Our target was a helix-turn-helix transcriptional regulator from Bacillus, or possibly one domain of it. The binding site spanned several helices and their adjoining loops, a surface mixing hydrophobic side chains, basic residues and exposed backbone.

The target sequence: MKQQKFTIKQARNISGLTQPEMAKRLGMSLSSYIEYENYKFDFRISKAIKFSFITGVSFDDIIFLNENYTSSAM

The starting binder, a nanobody: QVQLQESGGGLVQPGGSLRLSCTASESGSRYNLMGWYRQISGKERELVARIITAYDMRDYSDSVKGRFTITRDNTKNTVYLQMNSLKRGDTAVYYCNAVKIRGLSYEKIWGQGTQVTVSS

A model of the two together, with the target as the first chain:
């Protein structure tokens, strides 16, 4: 079975949280969160782990790196 | 086909309590998330409380922290919302929600809603 992953936006949608709600829980500004959600910058590993925890989506099922996002989005 | 059935809504005075329940129709199903949202008249649906089932993580909106408690009965596929110290601003239709992850996709399932009215 081919294993594919969720984008950061998809994982947030699974969580049921808005961008402001997620940013607050991650301890960052809304504008910073949006930049990470759009893959302008990579989350630090500690924030990526917290994001996975908050969303309930396994860390391995989320695309955190821009290189992996580009490959999976095809 | 999974359906969610909410119950426990009603009319209550300010300061009162209600307990909502939500039961999924399909026995033995595992959901990644279960929770409650509400729609206050004239506003968009907003999160109230949620449980991430794998590690029983419970998360609340700021507006209900300390007053509402979400719990889950794993044996009955049921989630509860204990609502204490109810305020007029809690008047809304409350919806149960469940999310199931299926490989490449996910499915969100919504109940039909139960009315909670806080009025004297």
């Amino acid at each position: 079975m081919k294993q594919q992953k969720f984008t950061i936006k998809q994982a947030r949608n699974i969580s049921g949280l808005t961008q402001p709600e997620m940013a607050k829980r991650l301890g960052m500004s809304l504008s910073s969160y949006i930049e990470y959600e759009n893959y302008k910058f990579d989350f630090r590993i500690s924030k990526a782990i917290k994001f996975s925890f908050i969303t309930g989506v396994s860390f391995d099922d989320i695309i955190f790196l821009n290189e992996n996002y580009t490959s999976s989005a095809m | 086909q999974v359906q969610l059935q909410e119950s426990g809504g009603g009319l209550v005075q300010p300061g009162g309590s209600l307990r909502l329940s939500c039961t999924a129709s399909e026995s033995g199903s595992r959901y990644n998330l279960m929770g409650w949202y509400r729609q206050i008249s004239g506003k968009e649906r907003e999160l109230v409380a949620r449980i991430i089932t794998a590690y029983d993580m419970r998360d609340y909106s700021d507006s209900v922290k300390g007053r509402f408690t979400i719990t889950r009965d794993n044996t009955k596929n049921t989630v509860y919302l204990q609502m204490n110290s109810l305020k007029r601003g809690d008047t809304a239709v409350y919806y149960c929600n469940a999310v199931k992850i299926r490989g490449l996709s996910y499915e969100k399932i919504w109940g039909q809603g139960t009315q909670v009215t806080v009025s004297s």

Residues are numbered sequentially along each chain, without an antibody numbering scheme, and every mutation was in the nanobody. All the structures and outcomes you will meet were computed, and none was measured. Each mutant was compared with the working design, the best up to that point, which at first was the starting nanobody.

## Mutant 1

We began with Ile52→Lys/Tyr106→Phe. Ile52, in CDR2, had rested against the target's Ile54 and Gly56, and Tyr106, in CDR3, against its Ile14. The predicted outcome was a greatly destabilized complex, and the pair was dropped.

No reliable binding arrangement emerged, so there were no new contacts to inspect. Lysine may have put a charge on a surface that preferred hydrocarbon, though the missing tyrosine hydroxyl could also have mattered.

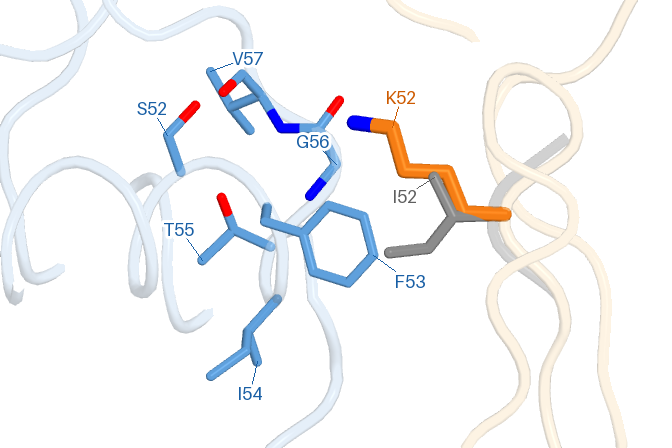
Ile52→Lys overlaid on the earlier pose near target Ile54 and Gly56, with the old side chain gray, the new one orange and target residues blue. Dashes in these pictures mark polar contacts in a single prediction; the text goes by what most predictions agree on, which may be fewer bonds.

## Mutant 2

Next came Arg50→Val/Ile101→Tyr. Arg50, in CDR2, had hydrogen-bonded to the target backbone at Ser15 and Ile54 and leaned on Leu17, despite the like charge of target Arg25 nearby. Ile101, in CDR3, had packed against the target's Phe6 and Ile14.

In the model, the pair seemed to diminish affinity sharply, leaving the binding geometry uncertain, and it was discarded. Valine has no side-chain hydrogen-bond donor, and tyrosine may have been too bulky for isoleucine's place.

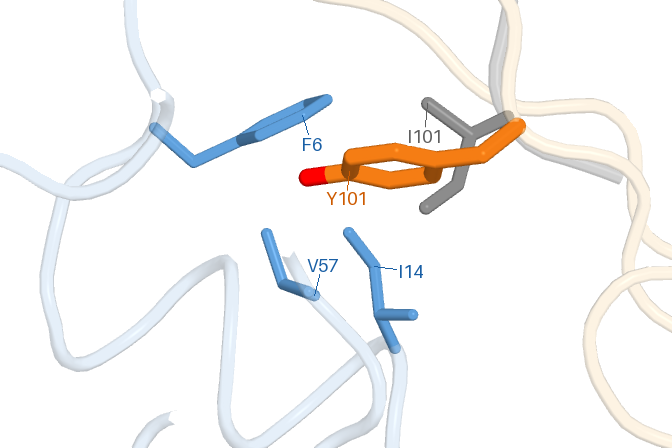
Ile101→Tyr overlaid on the earlier pose, beside target Phe6 and Ile14.

## Mutant 3

Arg50→Phe/Tyr106→Trp put new rings at the residue bonded to the target backbone and at the one covering target Ile14. The model suggested far lower affinity than before and found no convincing placement, so neither was kept. Phenylalanine could not have reproduced arginine's hydrogen bonds, and the larger tryptophan may have added crowding.

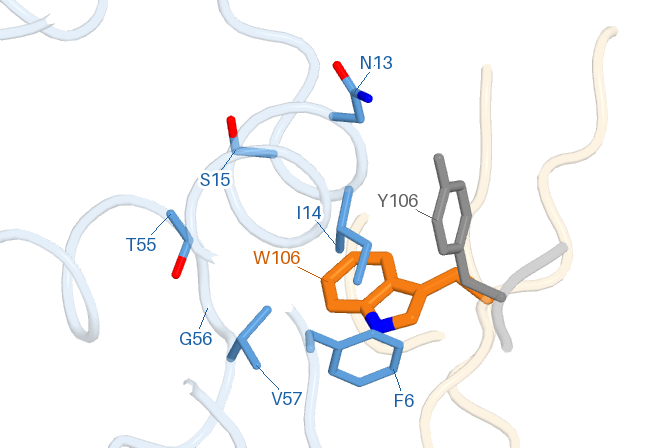
Tyr106→Trp overlaid on the earlier pose, near target Asn13, Ile14 and Ser15.

## Mutant 4

Arg50→Met/Lys108→Leu replaced two basic residues. Like Arg50, CDR3's Lys108 had bonded to the target backbone, in its case at Asn13, and it had also lain against Ile14. The complex was predicted to be much less stable, with no dependable pose, and the mutant was rejected.

Both replacements offered hydrocarbon for packing, but neither side chain could donate a hydrogen bond. That was probably a poor trade opposite exposed backbone carbonyls.

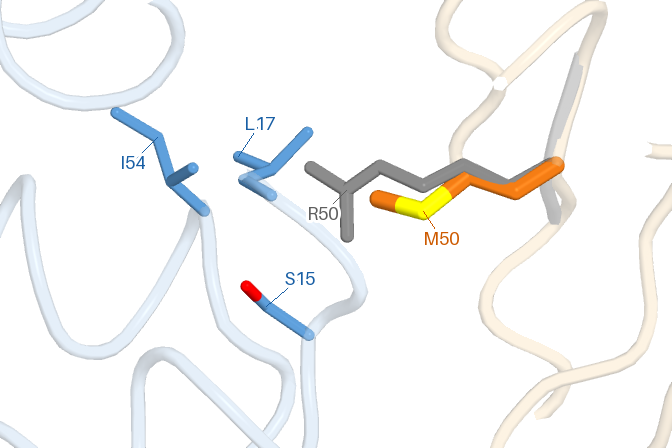
Arg50→Met overlaid on the earlier pose, among target Ser15, Leu17 and Ile54.

## Mutant 5

Arg50→Asp/Val99→Lys reversed the charge near target Arg25 and added one in CDR3, where Val99 had only grazed target Ile14. This seemed to diminish predicted affinity severely, and it too was set aside.

You might have expected removing a repulsion to help, but the model could not place the binder with confidence. Aspartate is short and accepts hydrogen bonds where arginine donates them, which may have outweighed any electrostatic gain. The lysine may have carried its own cost.

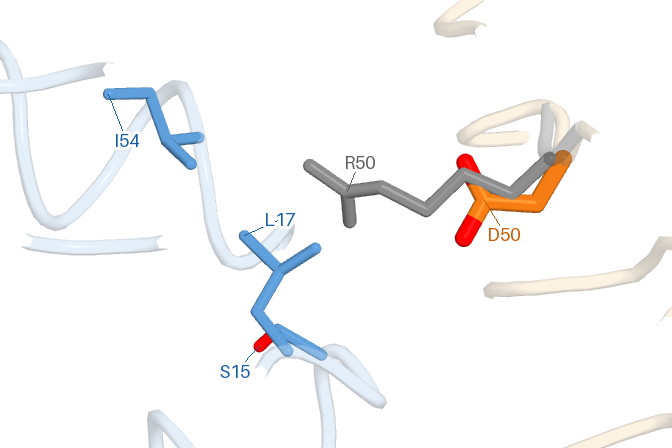
Arg50→Asp overlaid on the earlier pose, with target Ser15, Leu17 and Ile54.

## Mutant 6

Tyr55→Ile/Asp59→Gln changed two CDR2 residues. Tyr55 had packed against the target's Phe53, while Asp59 had lain against its Arg25 and formed a salt bridge with it. The model suggested that affinity ended up much lower, and the working design stood.

No trustworthy pose was found. Neutral glutamine could not have kept the salt bridge, a plausible cause, although short, branched isoleucine may also have reached Phe53 poorly.

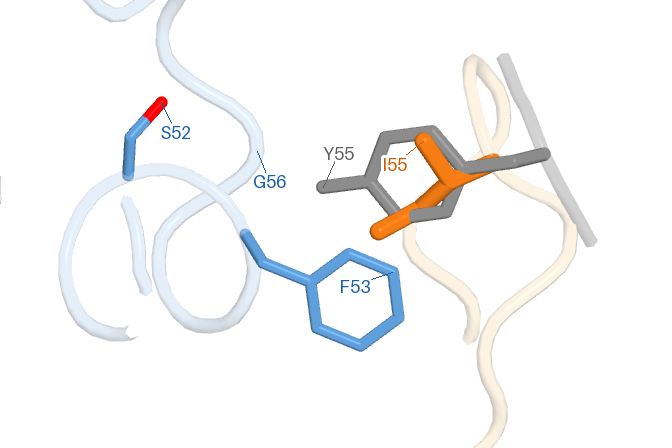
Tyr55→Ile overlaid on the earlier pose, next to target Phe53.

## Mutant 7

Ile52→Val/Tyr55→Arg shortened the side chain on the target's Ile54 and Gly56 and replaced the ring against its Phe53. The predicted stability of the complex was about unchanged, so the pair was not adopted.

Val52 kept Gly56 but lost Ile54, against which the binder's Arg50 and Met57 now packed. Arg50 also lost its bond to target Ser15. Arg55 still met Phe53, perhaps because arginine's flat, charged end suits an aromatic ring. Gains and losses apparently balanced.

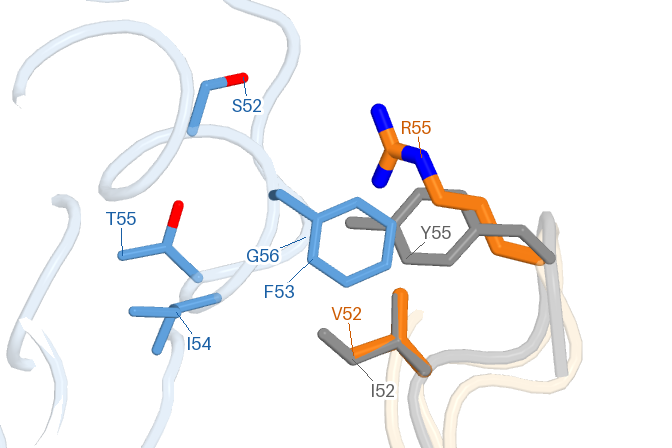
Ile52→Val/Tyr55→Arg beside target Phe53, Ile54 and Gly56.

## Mutant 8

Leu33→Phe/Tyr55→Arg paired the same substitution opposite target Phe53 with one in CDR1, where Leu33 had packed on target Ile14. In the model this seemed to diminish affinity, and it was not carried forward.

Phe33 reached the target's Gly56 as well as Ile14, Arg55 stayed on Phe53, and Arg50 gained a bond to the backbone of Thr55. However, Arg50 left target Leu17, and the binder's framework Tyr37 lost its backbone bond to Gly16. Since Arg55 had been tolerated before, the bulky phenylalanine may have shifted the fit.

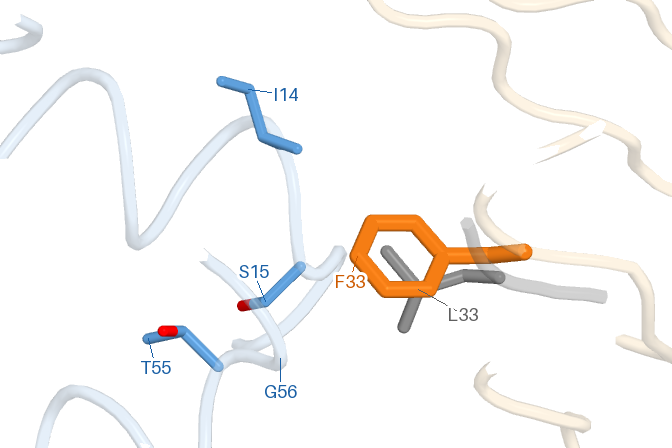
Leu33→Phe near target Ile14, Ser15 and Gly56.

## Mutant 9

Tyr55→Arg/Tyr106→Ile replaced the tyrosines lying on the target's Phe53 and Ile14, respectively. The model suggested far lower affinity and gave no credible arrangement, so the mutant was dropped. Both earlier Arg55 mutants had held a pose, which pointed suspicion at position 106. Isoleucine is hydrophobic, but it may have lacked tyrosine's reach and broad face.

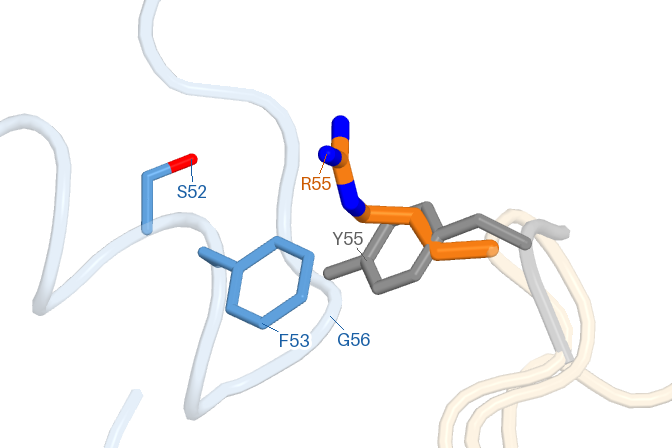
Tyr55→Arg overlaid on the earlier pose, near target Ser52 and Phe53.

## Mutant 10

Arg50→Tyr/Ile101→Gln altered the donor to the target's Ser15 and Ile54 backbone and the residue packed on its Phe6 and Ile14. The computed outcome was a heavily destabilized complex of uncertain geometry, and neither mutation was retained. Tyrosine's single hydroxyl was probably no substitute for arginine's several donors, while glutamine brought a polar amide to a greasy patch.

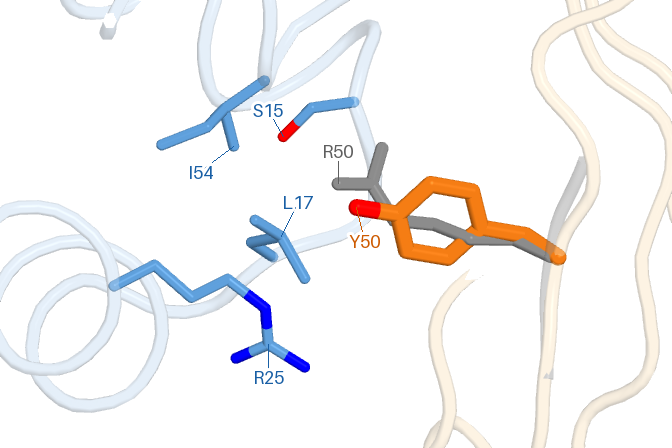
Arg50→Tyr overlaid on the earlier pose, with target Ser15, Leu17, Arg25 and Ile54.

## Mutant 11

Leu33→Ile/Tyr106→Arg changed two residues that had both packed against target Ile14. Modelled affinity seemed to fall steeply, no clear pose remained, and the pair was rejected. Swapping leucine for its isomer was chemically mild, so the likelier cause was a flexible, charged arginine replacing the ring over a hydrophobic side chain.

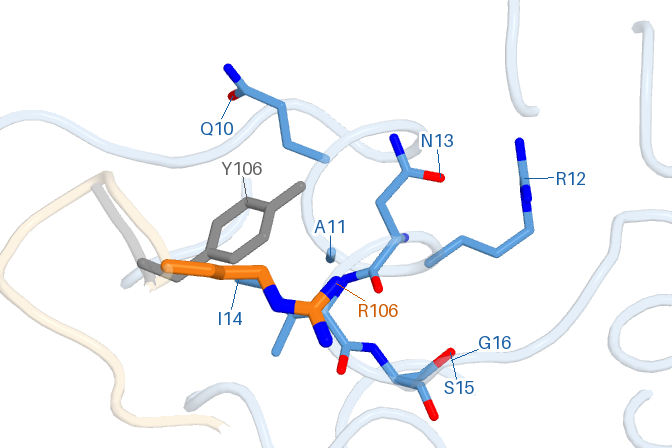
Tyr106→Arg overlaid on the earlier pose, along target Asn13, Ile14 and Ser15.

## Mutant 12

Arg50→Tyr/Gly103→Leu again put tyrosine at the backbone-bonding position, now with a mutation at CDR3's Gly103, which had just brushed target Phe6. The model suggested much lower affinity and could not settle the binder in place, so the working design remained. Losing arginine's bonds was the recurring suspect, though replacing glycine could also have restricted the loop's shape.

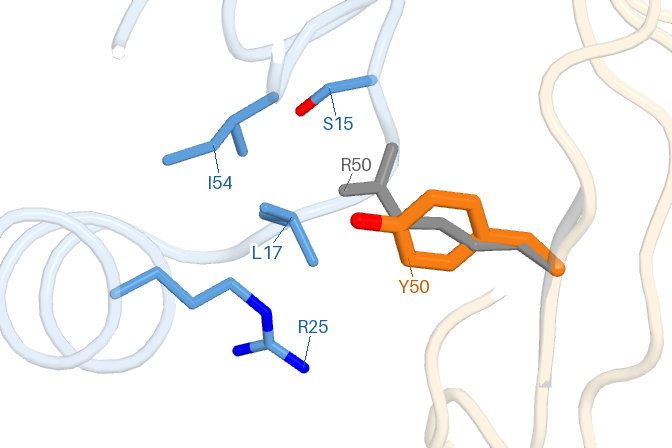
Arg50→Tyr overlaid on the earlier pose, near target Ser15, Leu17 and Ile54.

## Mutant 13

Ile52→Phe/Tyr55→Met enlarged the residue on the target's Ile54 and Gly56 and put a flexible chain opposite its Phe53. This was predicted to destabilize the complex greatly, leaving no reliable structure, and it was discarded. With valine tolerated at position 52 but neither the lysine nor the phenylalanine mutant, space there may have been tight. Methionine's share could not be separated.

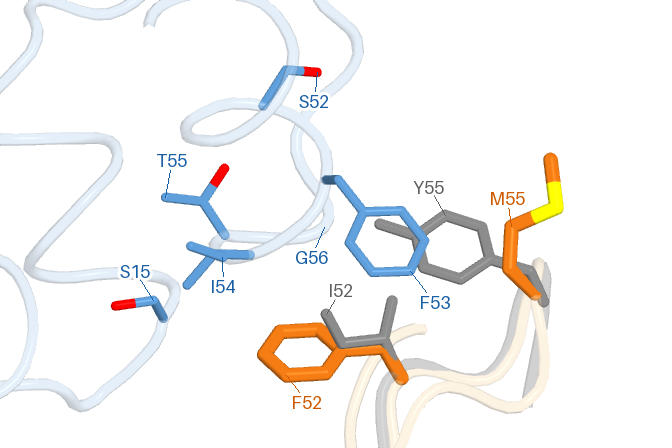
Ile52→Phe/Tyr55→Met overlaid on the earlier pose, by target Phe53, Ile54 and Gly56.

## Mutant 14

Gly103→Arg/Tyr106→Gln changed CDR3 where it had skimmed the target's Phe6 and covered its Ile14. The pair seemed to diminish computed affinity drastically and was not kept. There was no well-defined pose to examine, but glutamine would have offered Ile14 less nonpolar surface, and arginine may have crowded or stiffened the loop.

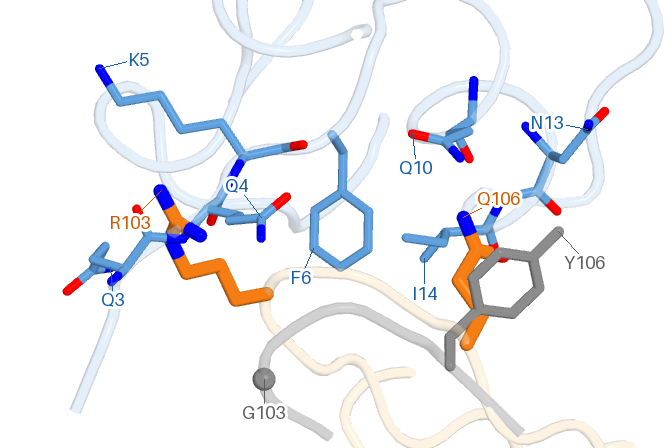
Gly103→Arg/Tyr106→Gln overlaid on the earlier pose, near target Phe6 and Ile14.

## Mutant 15

Lys100→Arg/Lys108→Arg exchanged two CDR3 lysines. Lys100 had made no consistent contact with the target, whereas Lys108 had bonded to the backbone of its Asn13 and packed on Ile14. The model suggested higher affinity than before, and this became the working design.

Arg108 gave up the packing but bonded to the backbone of both Asn13 and Ile14, and the binder's Leu104 gained contact with target Lys5. Arg100 still had no steady partner. Arginine's ability to span neighboring carbonyls was a plausible explanation, although the two mutations were never tested apart.

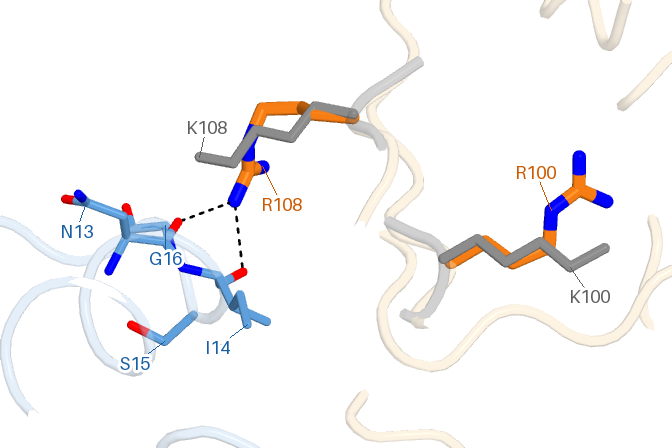
Lys100→Arg/Lys108→Arg, with target Asn13, Ile14 and Ser15.

## Mutant 16

On that new background, Ile52→Gln/Tyr106→Thr replaced the residue on the target's Ile54 and Gly56 and the ring on its Ile14. The predicted complex was far less stable, with no convincing orientation, and the pair was dropped. Both substitutions put polar groups where nonpolar packing had been, and either could have been responsible.

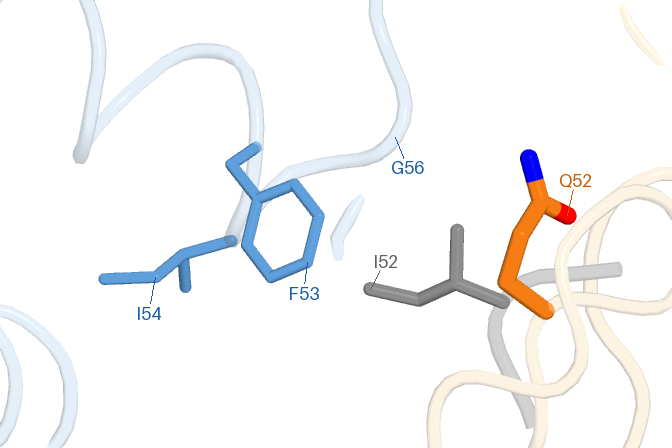
Ile52→Gln overlaid on the earlier pose, beside target Ile54 and Gly56.

## Mutant 17

Ile101→Asn/Ser105→Thr changed the CDR3 residue packed on the target's Phe6 and Ile14, along with one that had lightly touched Phe6. It seemed to diminish predicted affinity greatly and was rejected.

Here we could see a structure. Asn101 only grazed the target's Gln3 and Asp61, and Thr105 its Gln3, Gln4 and Phe6. The binder's Leu33 moved from target Ile14 to Gly56, Arg50 lost its bond to Ser15, and Ile52 left Ile54. New bonds from binder Asn32 and Tyr37, to the target backbone at Gly56 and Ser15 respectively, did not compensate. Losing a hydrophobic anchor at position 101 may have let the interface slip.

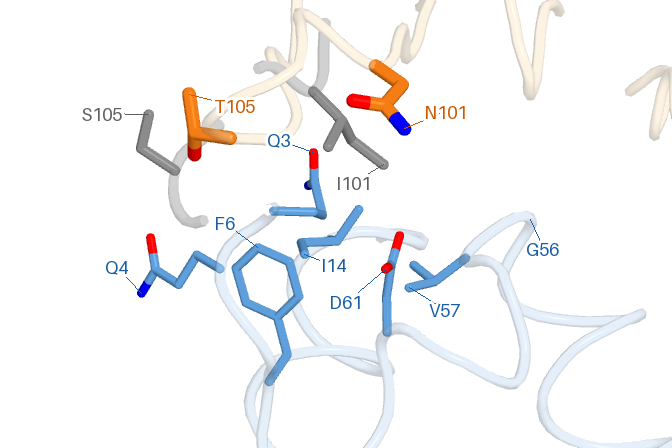
Ile101→Asn/Ser105→Thr among target Gln3, Phe6, Ile14 and Asp61.

## Mutant 18

Leu33→Ile/Met57→Leu made two hydrophobic swaps. In the working design, Leu33 had packed against the target's Ile14 and Ser15, and CDR2's Met57 against its Phe53. The model suggested that affinity was higher than before, and both mutations were adopted.

Each new residue kept the same partners, while the binder's Tyr55 gained a hydrogen bond to the backbone of Phe53. A subtly better fit may have allowed that bond, but the contacts did not show which mutation mattered. Ile33's presence here also strengthened the suspicion that Arg106 had been the problem in mutant 11.

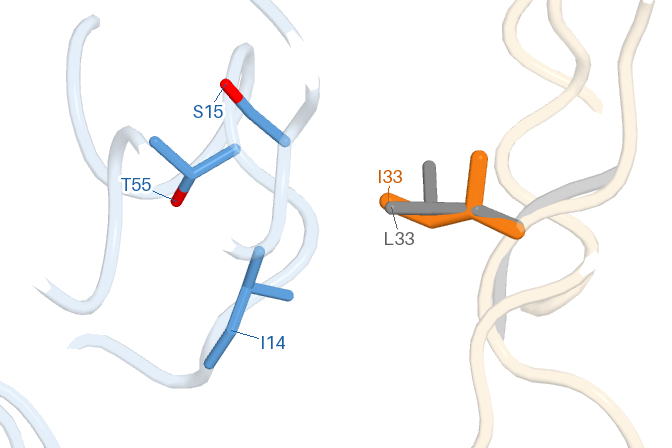
Leu33→Ile beside target Ile14, Ser15 and Thr55.

## The best design and what the target wanted

Mutant 18 was the best overall, carrying Leu33→Ile/Met57→Leu/Lys100→Arg/Lys108→Arg. Its interface was modelled with confidence, and its predicted binding was far better than the starting nanobody's.

Its sequence: QVQLQESGGGLVQPGGSLRLSCTASESGSRYNIMGWYRQISGKERELVARIITAYDLRDYSDSVKGRFTITRDNTKNTVYLQMNSLKRGDTAVYYCNAVRIRGLSYERIWGQGTQVTVSS

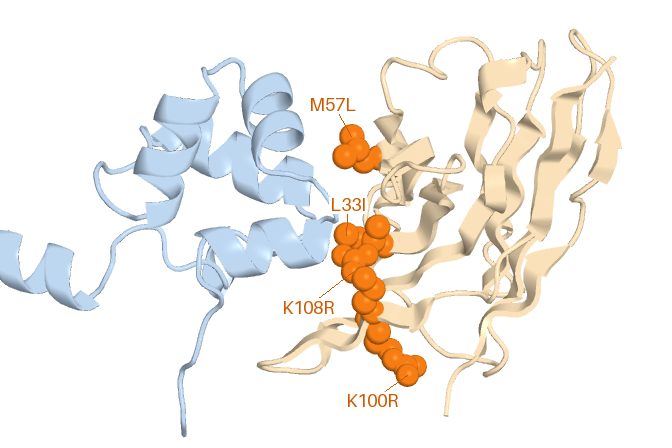
The whole final complex, with the target pale blue, the binder pale orange and the side chains that differ from the start as orange spheres.

So what did the predictions favor? First, hydrogen-bond donors facing the target's backbone: binder Arg50 for Ser15 and Ile54, Arg108 for Asn13 and Ile14, Tyr37 for Gly16, and Tyr55 for Phe53.

Second, they favored closely fitted nonpolar packing. The binder's Ile33, Ile101 and Tyr106 surrounded target Ile14, with Ile101 also meeting Phe6. Its Tyr55 and Leu57 covered Phe53, and a compact, branched residue at position 52 sat on Gly56. Third, the favored design kept acids opposite the target's basic residues, binder Asp59 with Arg25 and Asp62 with Lys24, though Asp62 was never varied.

Because mutations always came in pairs, the warnings rested on recurring patterns. The predictions argued against replacing the binder's Arg50, even to relieve its repulsion, and against replacing Tyr106. They also disfavored polar or bulky residues at binder positions 52 and 101, and a large ring at 33. What they rewarded were conservative swaps that preserved the hydrophobic fit and added hydrogen bonds to the target's backbone.